Fitting a minibinder to the phosphatase YwlE

A binder for YwlE, a low molecular weight protein tyrosine phosphatase from Eubacteriales, has to meet two kinds of chemistry at once. The site combines oily side chains, which need shelter from water, with polar loops and charged groups, which need new partners if their water is taken away. Every structure and every effect on binding described here is computed, and none is measured.

The target sequence is MMQKDNRTIAFVCTGNTCRSPMAEAIFNDMAEKNGVCVRAESFGIATSTGLPVSENSVIACKEIGIDLSGKASTAVADAGIEKYEKFYCMSQSHAKMLIQFFLVQPEKIAVLGISDPYGGDIEVYRHCRDEIVNSVKEILKAYEN

The 75-residue starting binder is NRLEEIKRLARKNFKMLHVPGEPPFERAMREFERAMEAAKTEEEALEVYKKYIYRMFRPMSERIRRKLGGEPLSQ

A model of the two together, with the target as the first chain:
Amino acid sequence: MMQKDNRTIAFVCTGNTCRSPMAEAIFNDMAEKNGVCVRAESFGIATSTGLPVSENSVIACKEIGIDLSGKASTAVADAGIEKYEKFYCMSQSHAKMLIQFFLVQPEKIAVLGISDPYGGDIEVYRHCRDEIVNSVKEILKAYEN
Amino acid sequence: NRLEEIKRLARKNFKMLHVPGEPPFERAMREFERAMEAAKTEEEALEVYKKYIYRMFRPMSERIRRKLGGEPLSQ
Repeated sequence: MMQKDNRTIAFVCTGNTCRSPMAEAIFNDMAEKNGVCVRAESFGIATSTGLPVSENSVIACKEIGIDLSGKASTAVADAGIEKYEKFYCMSQSHAKMLIQFFLVQPEKIAVLGISDPYGGDIEVYRHCRDEIVNSVKEILKAYEN
Repeated sequence: NRLEEIKRLARKNFKMLHVPGEPPFERAMREFERAMEAAKTEEEALEVYKKYIYRMFRPMSERIRRKLGGEPLSQ
């Protein structure tokens, strides 16, 4: 196991305002608490940099002690995606776009299959958050050894 | 040959993303085509592709958002 490298992973969705900001924050919180030396970032494939995270995402994460207020979206062009060792996509379509247009090696990509909460109420966002928590727990197992 | 195949696939991807008549996309396409035509090796062609592909992903284009299978940014 290499020590002191800057290991960075990415969570990917379309807008980087609903799902992937929650995944980023949940991962970083849990990784810190478990002593895992990997940091997450997130970006959107079709978005602007600087858009606010959805209010319902902020609320849903605050309920589990994670503060997304003030978090802003990052567009794929601004992410510097060459630095990421692994990409965790919310859907298959995100993965297909990374492979086809950005030439990301398929072995660097995993698809989480997180439901799109867009247009839903807070209960939909709570369900989405819980799916993300469970996925992050599974991801972290890969880094514990 | 492999160089020409790389150029063909790169041009296909750019055409899928192109929004004709929009100045930023028109400029990106022109610059990409000039650089790709000049590429003489596989490595050069891939570098041209990587350099310019990000300019084809702009949030102002509904066509590009649909190509990405993305959600609307607003209702």

The binder has three helices and a C-terminal tail. Helices 1 and 3 approach the target's helical residues Gln100, Phe101 and Phe102, and helix 3 also reaches its Val76 and Ala77. Target loops carrying Thr14, Ile45 to Ser48 and Tyr118 complete the site. All changes are made in the binder, and each mutant is built from and compared with the reference, the best design up to that point.

The first mutant combines Met16Glu with Glu37Arg, and its predicted affinity is lower. Met16, in helix 1, only grazes the target's Gln100 and Phe101, whereas glutamate forms a hydrogen bond with Gln100. Position 37, in helix 2, has no lasting target contact with either side chain. The binder shifts, its Tyr54 leaves the target's Val76, and contacts appear near the tail. A new hydrogen bond does not guarantee a better interface overall.

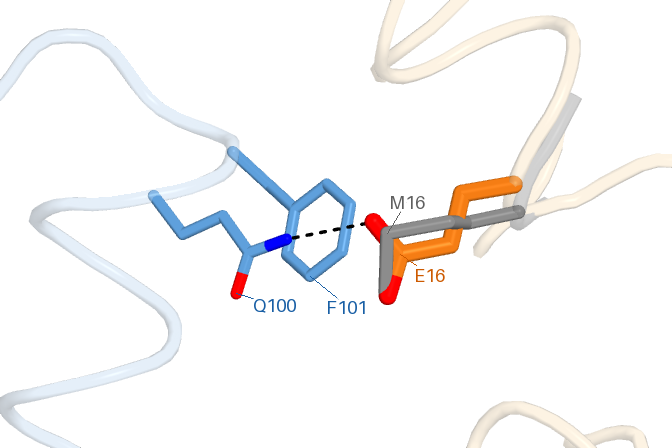
Met16Glu beside the target's Gln100 and Phe101, with the old side chain in gray, the new one in orange and target residues in blue. Throughout, dashed lines are the polar contacts of just the one model drawn; only those that persist from model to model count as bonds in the text.

Tyr49Ala with Tyr54Lys gives a large predicted loss. In helix 3 of the reference, Tyr49 donates a hydrogen bond to the backbone of the target's Phe101 and packs against that residue and Leu103, while Tyr54 lies against the target's Val76, Ala77 and Phe102. The mutant has no reliably modelled placement. Trading two aromatic rings for a methyl group and a charged chain probably leaves too little to cover this hydrophobic surface.

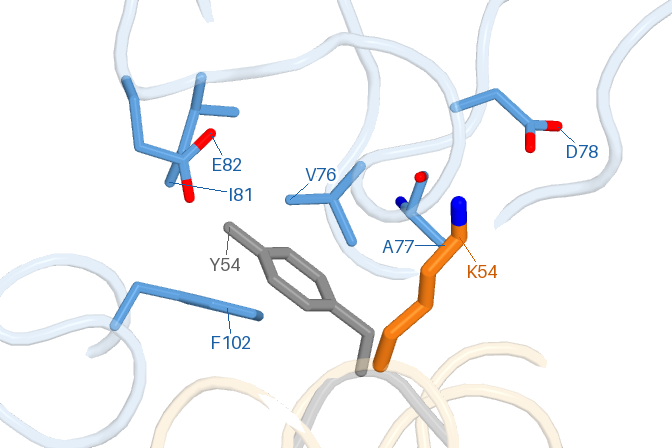
Tyr54Lys, laid onto the reference pose, near the target's Val76, Ala77, Asp78 and Phe102.

Met16Glu with Ala28Leu scores above the reference. Glu16 again replaces a glancing contact with a hydrogen bond to the target's Gln100, whose amide suits a carboxylate partner. Neither alanine nor leucine at position 28, in helix 2, holds a target contact, so any effect there is presumably within the binder. Since Glu16 also appears in the first mutant, its bond alone cannot explain the gain. Both changes are kept in the new reference.

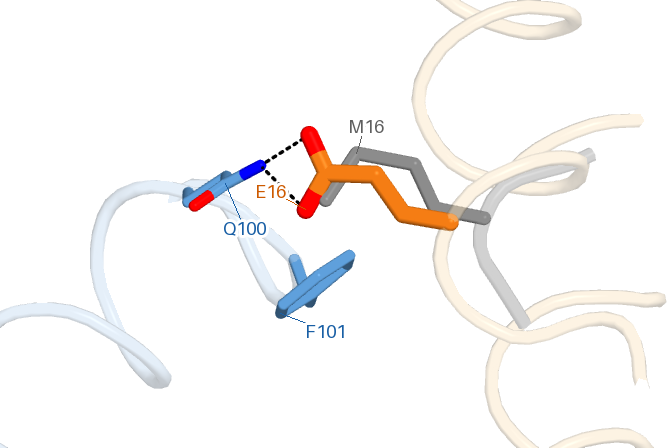
Met16Glu with the target's Gln100 and Phe101.

For Glu16Leu with Leu17Asp, predicted affinity decreases sharply. Leu16 gives up the hydrogen bond to the target's Gln100 and packs on its Phe101, while Asp17 loses the contact that Leu17 made with that ring. The binder moves, and its Ile53 separates from the target's Phe101 and Phe102. The pair nearly reverses the order of an acidic and an oily side chain, suggesting that each needs to face its own kind of partner.

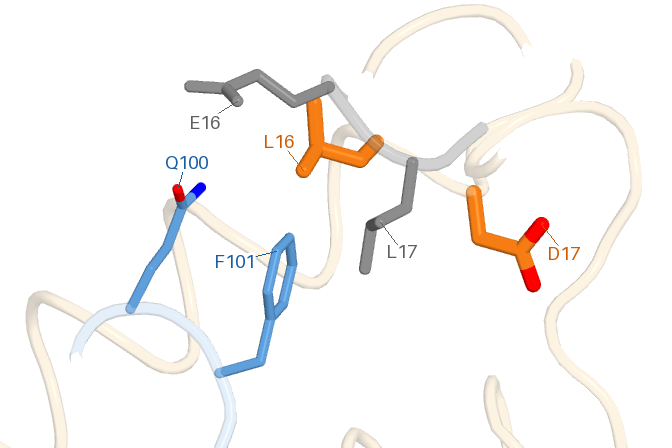
Glu16Leu and Leu17Asp next to the target's Gln100 and Phe101.

The pairing of Asn13Gln and Leu73Phe is computed to be unfavorable. In helix 1, glutamine preserves the hydrogen bonds of Asn13 to the side chain and backbone of the target's Gln100, along with its packing on Phe101. In the tail, Phe73 exchanges leucine's contact with the target's Thr14 for packing on Gly15, Thr47 and Leu51 and a backbone hydrogen bond to Thr17. However, the binder's Tyr49 stops packing on the target's Phe101, which may outweigh what the tail gains.

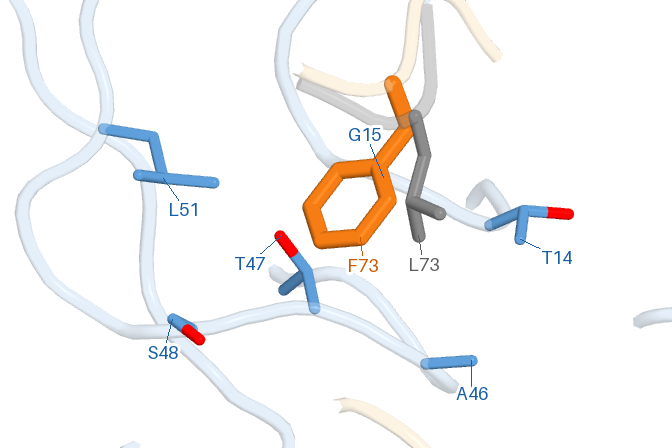
Leu73Phe among the target's Thr14, Gly15, Thr47 and Leu51.

A mutant carrying Asn13Arg, Arg58Lys and Glu62Tyr scores far below the reference. Arg13 still touches the target's Gln100 and Phe101 but lacks the hydrogen bonds of asparagine, whose amide can both donate and accept. In helix 3, Lys58 retains the salt bridge to the target's Asp78, and Tyr62 loses a marginal contact with its Ser48. The pose shifts, pulling the binder's Ser61 off the target's Ala46 and Thr47. The lost hydrogen bonds are a plausible cause, although no change is isolated.

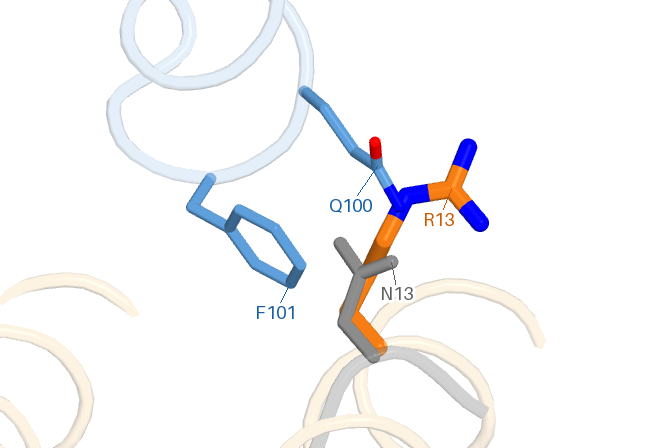
Asn13Arg against the target's Gln100 and Phe101.

With Phe57Leu and Leu73Ile, predicted affinity is much lower. The ring of Phe57, in helix 3, spans the target's Ile45, Met97, Phe101 and Phe102, but leucine reaches only Phe102. Ile73 leaves the target's Thr14 and merely brushes nearby loops. As the binder shifts, its Ile53 and Ser61 also lose contacts. Position 57 appears to need reach as well as hydrophobicity.

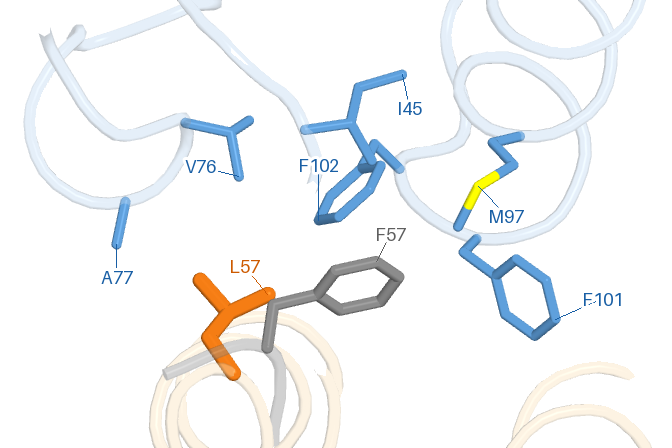
Phe57Leu among the target's Ile45, Met97, Phe101 and Phe102.

Leu17Phe together with Tyr49Glu brings a large predicted loss. The binder adopts a different pose, in which Phe17 meets the target's Ile45, Ser93 and Met97 instead of Phe101. Glu49 makes no sustained contact. A carboxylate can neither donate the hydrogen bond that tyrosine gives to the target's backbone nor replace its ring, so the new contacts of Phe17 may simply reflect a binder that has lost its mooring.

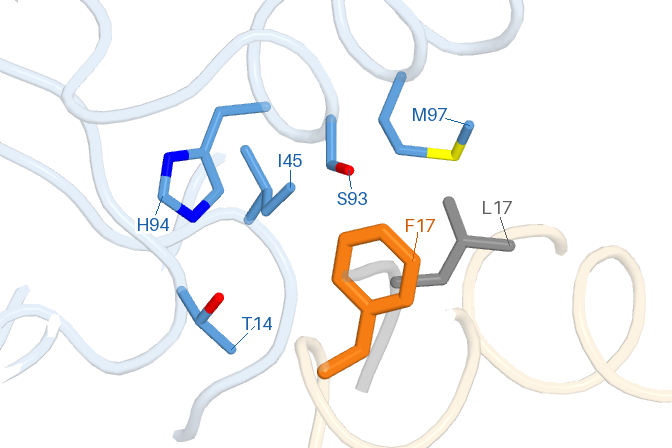
Leu17Phe, with the old binder laid onto the new pose, near the target's Ile45, Ser93 and Met97.

Predicted affinity decreases greatly for Phe57Gln with Ser74Leu. Gln57 forms hydrogen bonds to the target's backbone at Ile45 and Thr47 and touches Val76, but abandons Phe101 and Phe102. Leu74 trades serine's contact with the target's Cys18 for Thr17 and Tyr118. In the shifted pose, the binder's Glu71 comes close to the target's Asp116, a like charge. The new polar bonds seem poor compensation for the lost aromatic packing.

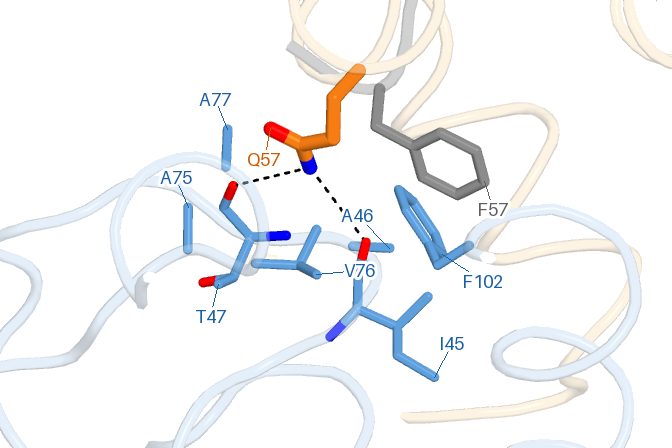
Phe57Gln near the target's Ile45, Thr47, Val76 and Phe102.

The combination of Tyr49Lys, Glu62Asp and Leu73Met is computed to be strongly unfavorable. No dependable pose emerges, so only the old contacts can guide us. Glu62 and Leu73 have modest roles at the target's Ser48 and Thr14. Tyr49 is the likelier source of the loss, because lysine can donate a hydrogen bond but offers no flat face to the target's Phe101 and Leu103.

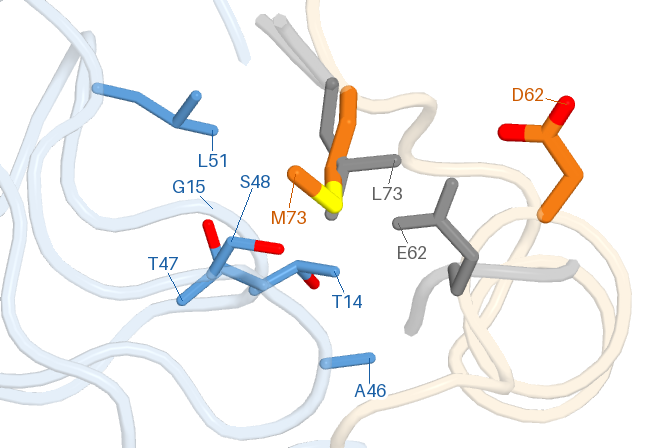
Leu73Met and Glu62Asp near the target's Thr14, Thr47, Ser48 and Leu51.

Leu17Met with Lys50Arg scores far below the reference. Methionine packs on the target's Phe101 as leucine does. Arg50, in helix 3, just reaches the target's Glu82 where lysine had no stable contact, and the binder's Arg58 gains packing on the target's Ala77. These contacts do not explain the loss, which shows that even conservative changes can be costly in the prediction.

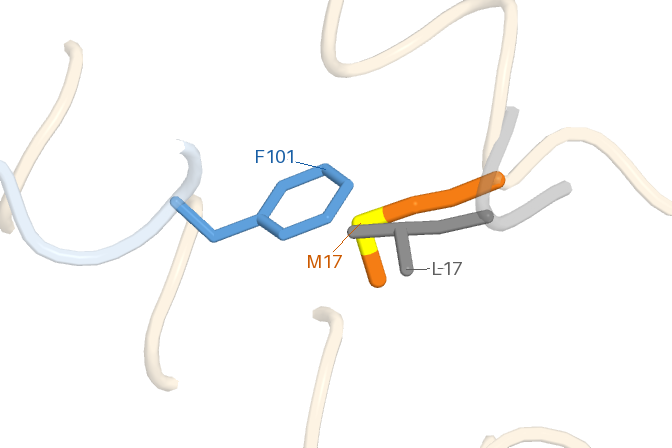
Leu17Met beside the target's Phe101.

For Phe57Met, Leu68Ile and Leu73Ile together, predicted affinity is lower. Met57 keeps the target's Ile45 and Phe102 but loses Met97 and Phe101. Ile68, late in helix 3, loses a faint contact with the target's Tyr118, and Ile73 only skims its Thr14. The loss is smaller than for Phe57Leu with the same Leu73Ile, perhaps because the longer methionine replaces more of the ring, though position 68 also differs.

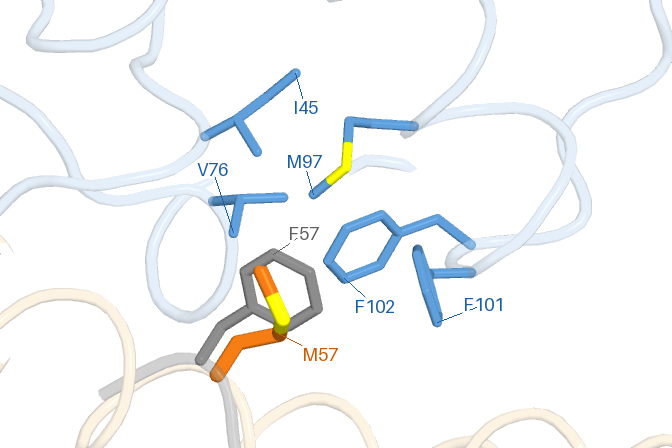
Phe57Met among the target's Ile45, Met97, Phe101 and Phe102.

Tyr49Leu, Tyr54Lys and Phe57Gln give a severe predicted loss. The mutant cannot be placed on the target with confidence. Three rings that cover the target's Phe101, Phe102 and their neighbors disappear together, and leucine cannot supply the hydrogen bond of Tyr49. The result supports the importance of this aromatic face without ranking its members.

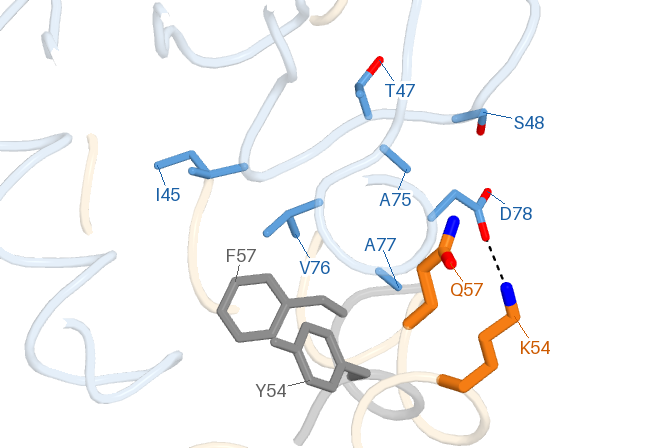
Phe57Gln and Tyr54Lys near the target's Ile45, Thr47, Val76 and Ala77.

With Leu17Arg, Tyr49Asp and Arg65Leu, predicted affinity is far lower. Again the model finds no convincing arrangement. Arg65, in helix 3, has only a slight contact with the target's Ser48 to lose. Leu17 and Tyr49 both pack on the target's Phe101, and replacing them with charged groups probably makes that ring costly to bury.

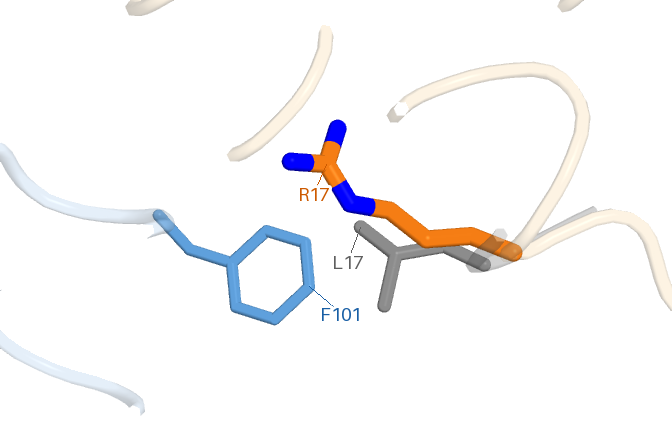
Leu17Arg, laid onto the reference pose, beside the target's Phe101.

Leu68Val with Pro72Met leaves predicted affinity essentially unchanged. Val68 drops the light touch of leucine on the target's Tyr118. In the tail, Met72 grazes the target's Thr14 where proline grazed Thr17, Leu51 and Tyr118. The binder's Glu71 and Leu73 gain hydrogen bonds to the target's Tyr118 and Thr17, respectively, without net benefit, suggesting that this end can rearrange cheaply. The reference stays as it is.

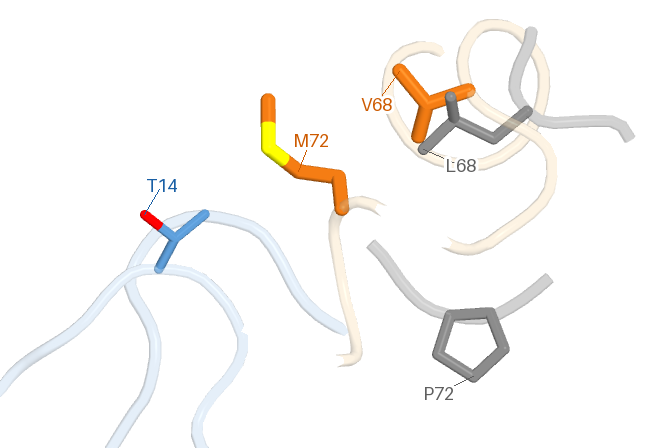
Pro72Met and Leu68Val, with the old binder laid onto the new pose, and the target's Thr14.

Glu37Arg, Pro59Val and Arg65Lys produce a large predicted gain. Positions 37 and 59 make no persistent target contact before or after, and Lys65 skims the target's Ser48 as arginine did. Elsewhere, the binder's Arg58 gains packing and a hydrogen bond to the backbone at the target's Ala77. Phe57 moves from the target's Ile45 to Val76, which Tyr54 releases, and Ser61 leaves the target's Ala46. Proline lacks the backbone NH that a helix needs, so its removal may let helix 3 settle better. That remains an inference, since the changes arrive together. All three enter the reference.

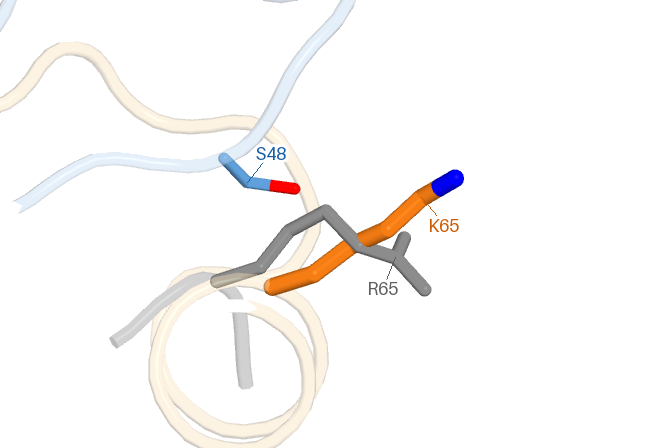
Arg65Lys, with the old binder laid onto the new pose, beside the target's Ser48.

Ile64Leu with Leu73Asn scores about level with this reference. In helix 3, Leu64 keeps isoleucine's contact with the target's Thr47 but loses Ala46. Asn73 gives up the packing that Leu73 now makes on Thr47 and only brushes the target's Gly15 and Tyr118. Neither lost contact appears essential, and the changes are not kept.

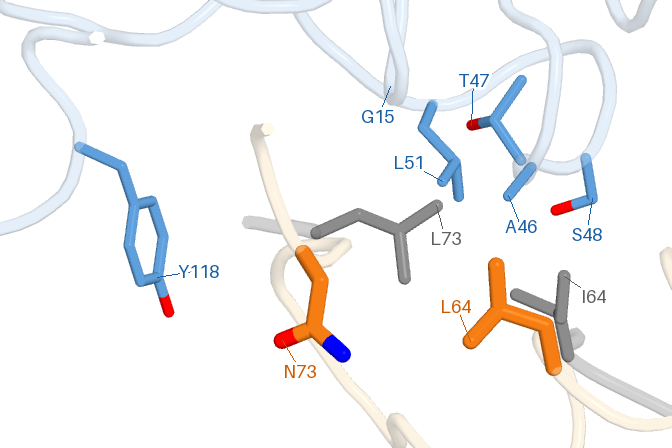
Leu73Asn and Ile64Leu near the target's Gly15, Ala46, Thr47 and Tyr118.

The best design overall carries Met16Glu, Ala28Leu, Glu37Arg, Pro59Val and Arg65Lys. Its predicted affinity is far higher than that of the starting binder, and its interface is modelled with confidence.

Its sequence is NRLEEIKRLARKNFKELHVPGEPPFERLMREFERAMRAAKTEEEALEVYKKYIYRMFRVMSERIKRKLGGEPLSQ

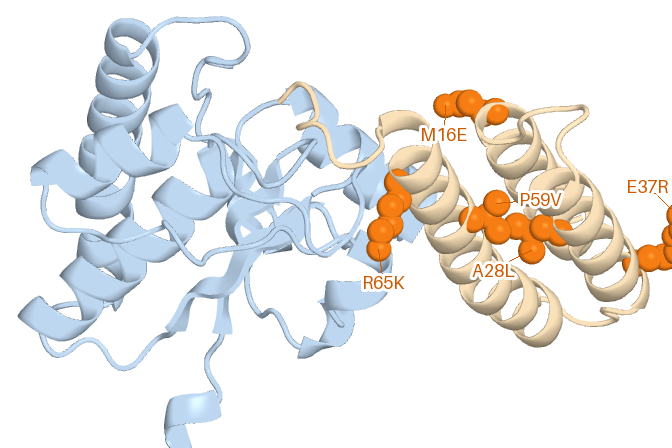
The whole final complex, with the target in pale blue, the binder in pale orange and side chains that differ from the start as orange spheres.

The predictions favor a hydrophobic cover for the target's Phe101 and Phe102, built from the binder's Leu17, Tyr49, Ile53, Tyr54 and Phe57. Position 49 appears to need a ring that also donates a hydrogen bond, and position 57 a broad aromatic side chain. Every mutant that replaces Leu17, Tyr49, Tyr54 or Phe57 scores lower, although each carries more than one change.

Around this core, the predictions favor matched polar partners: a short amide at binder position 13 and glutamate at 16 for the target's Gln100, arginine at 58 for its Ala77 backbone and Asp78, and serine at 61 for its Thr47 backbone. A helix 3 without proline at 59 belongs to the best combination, while positions 64, 68, 72 and 73 tolerate some substitutions. They argue against putting charges in the hydrophobic core, shrinking its rings, or giving up its packing for extra contacts at the tail.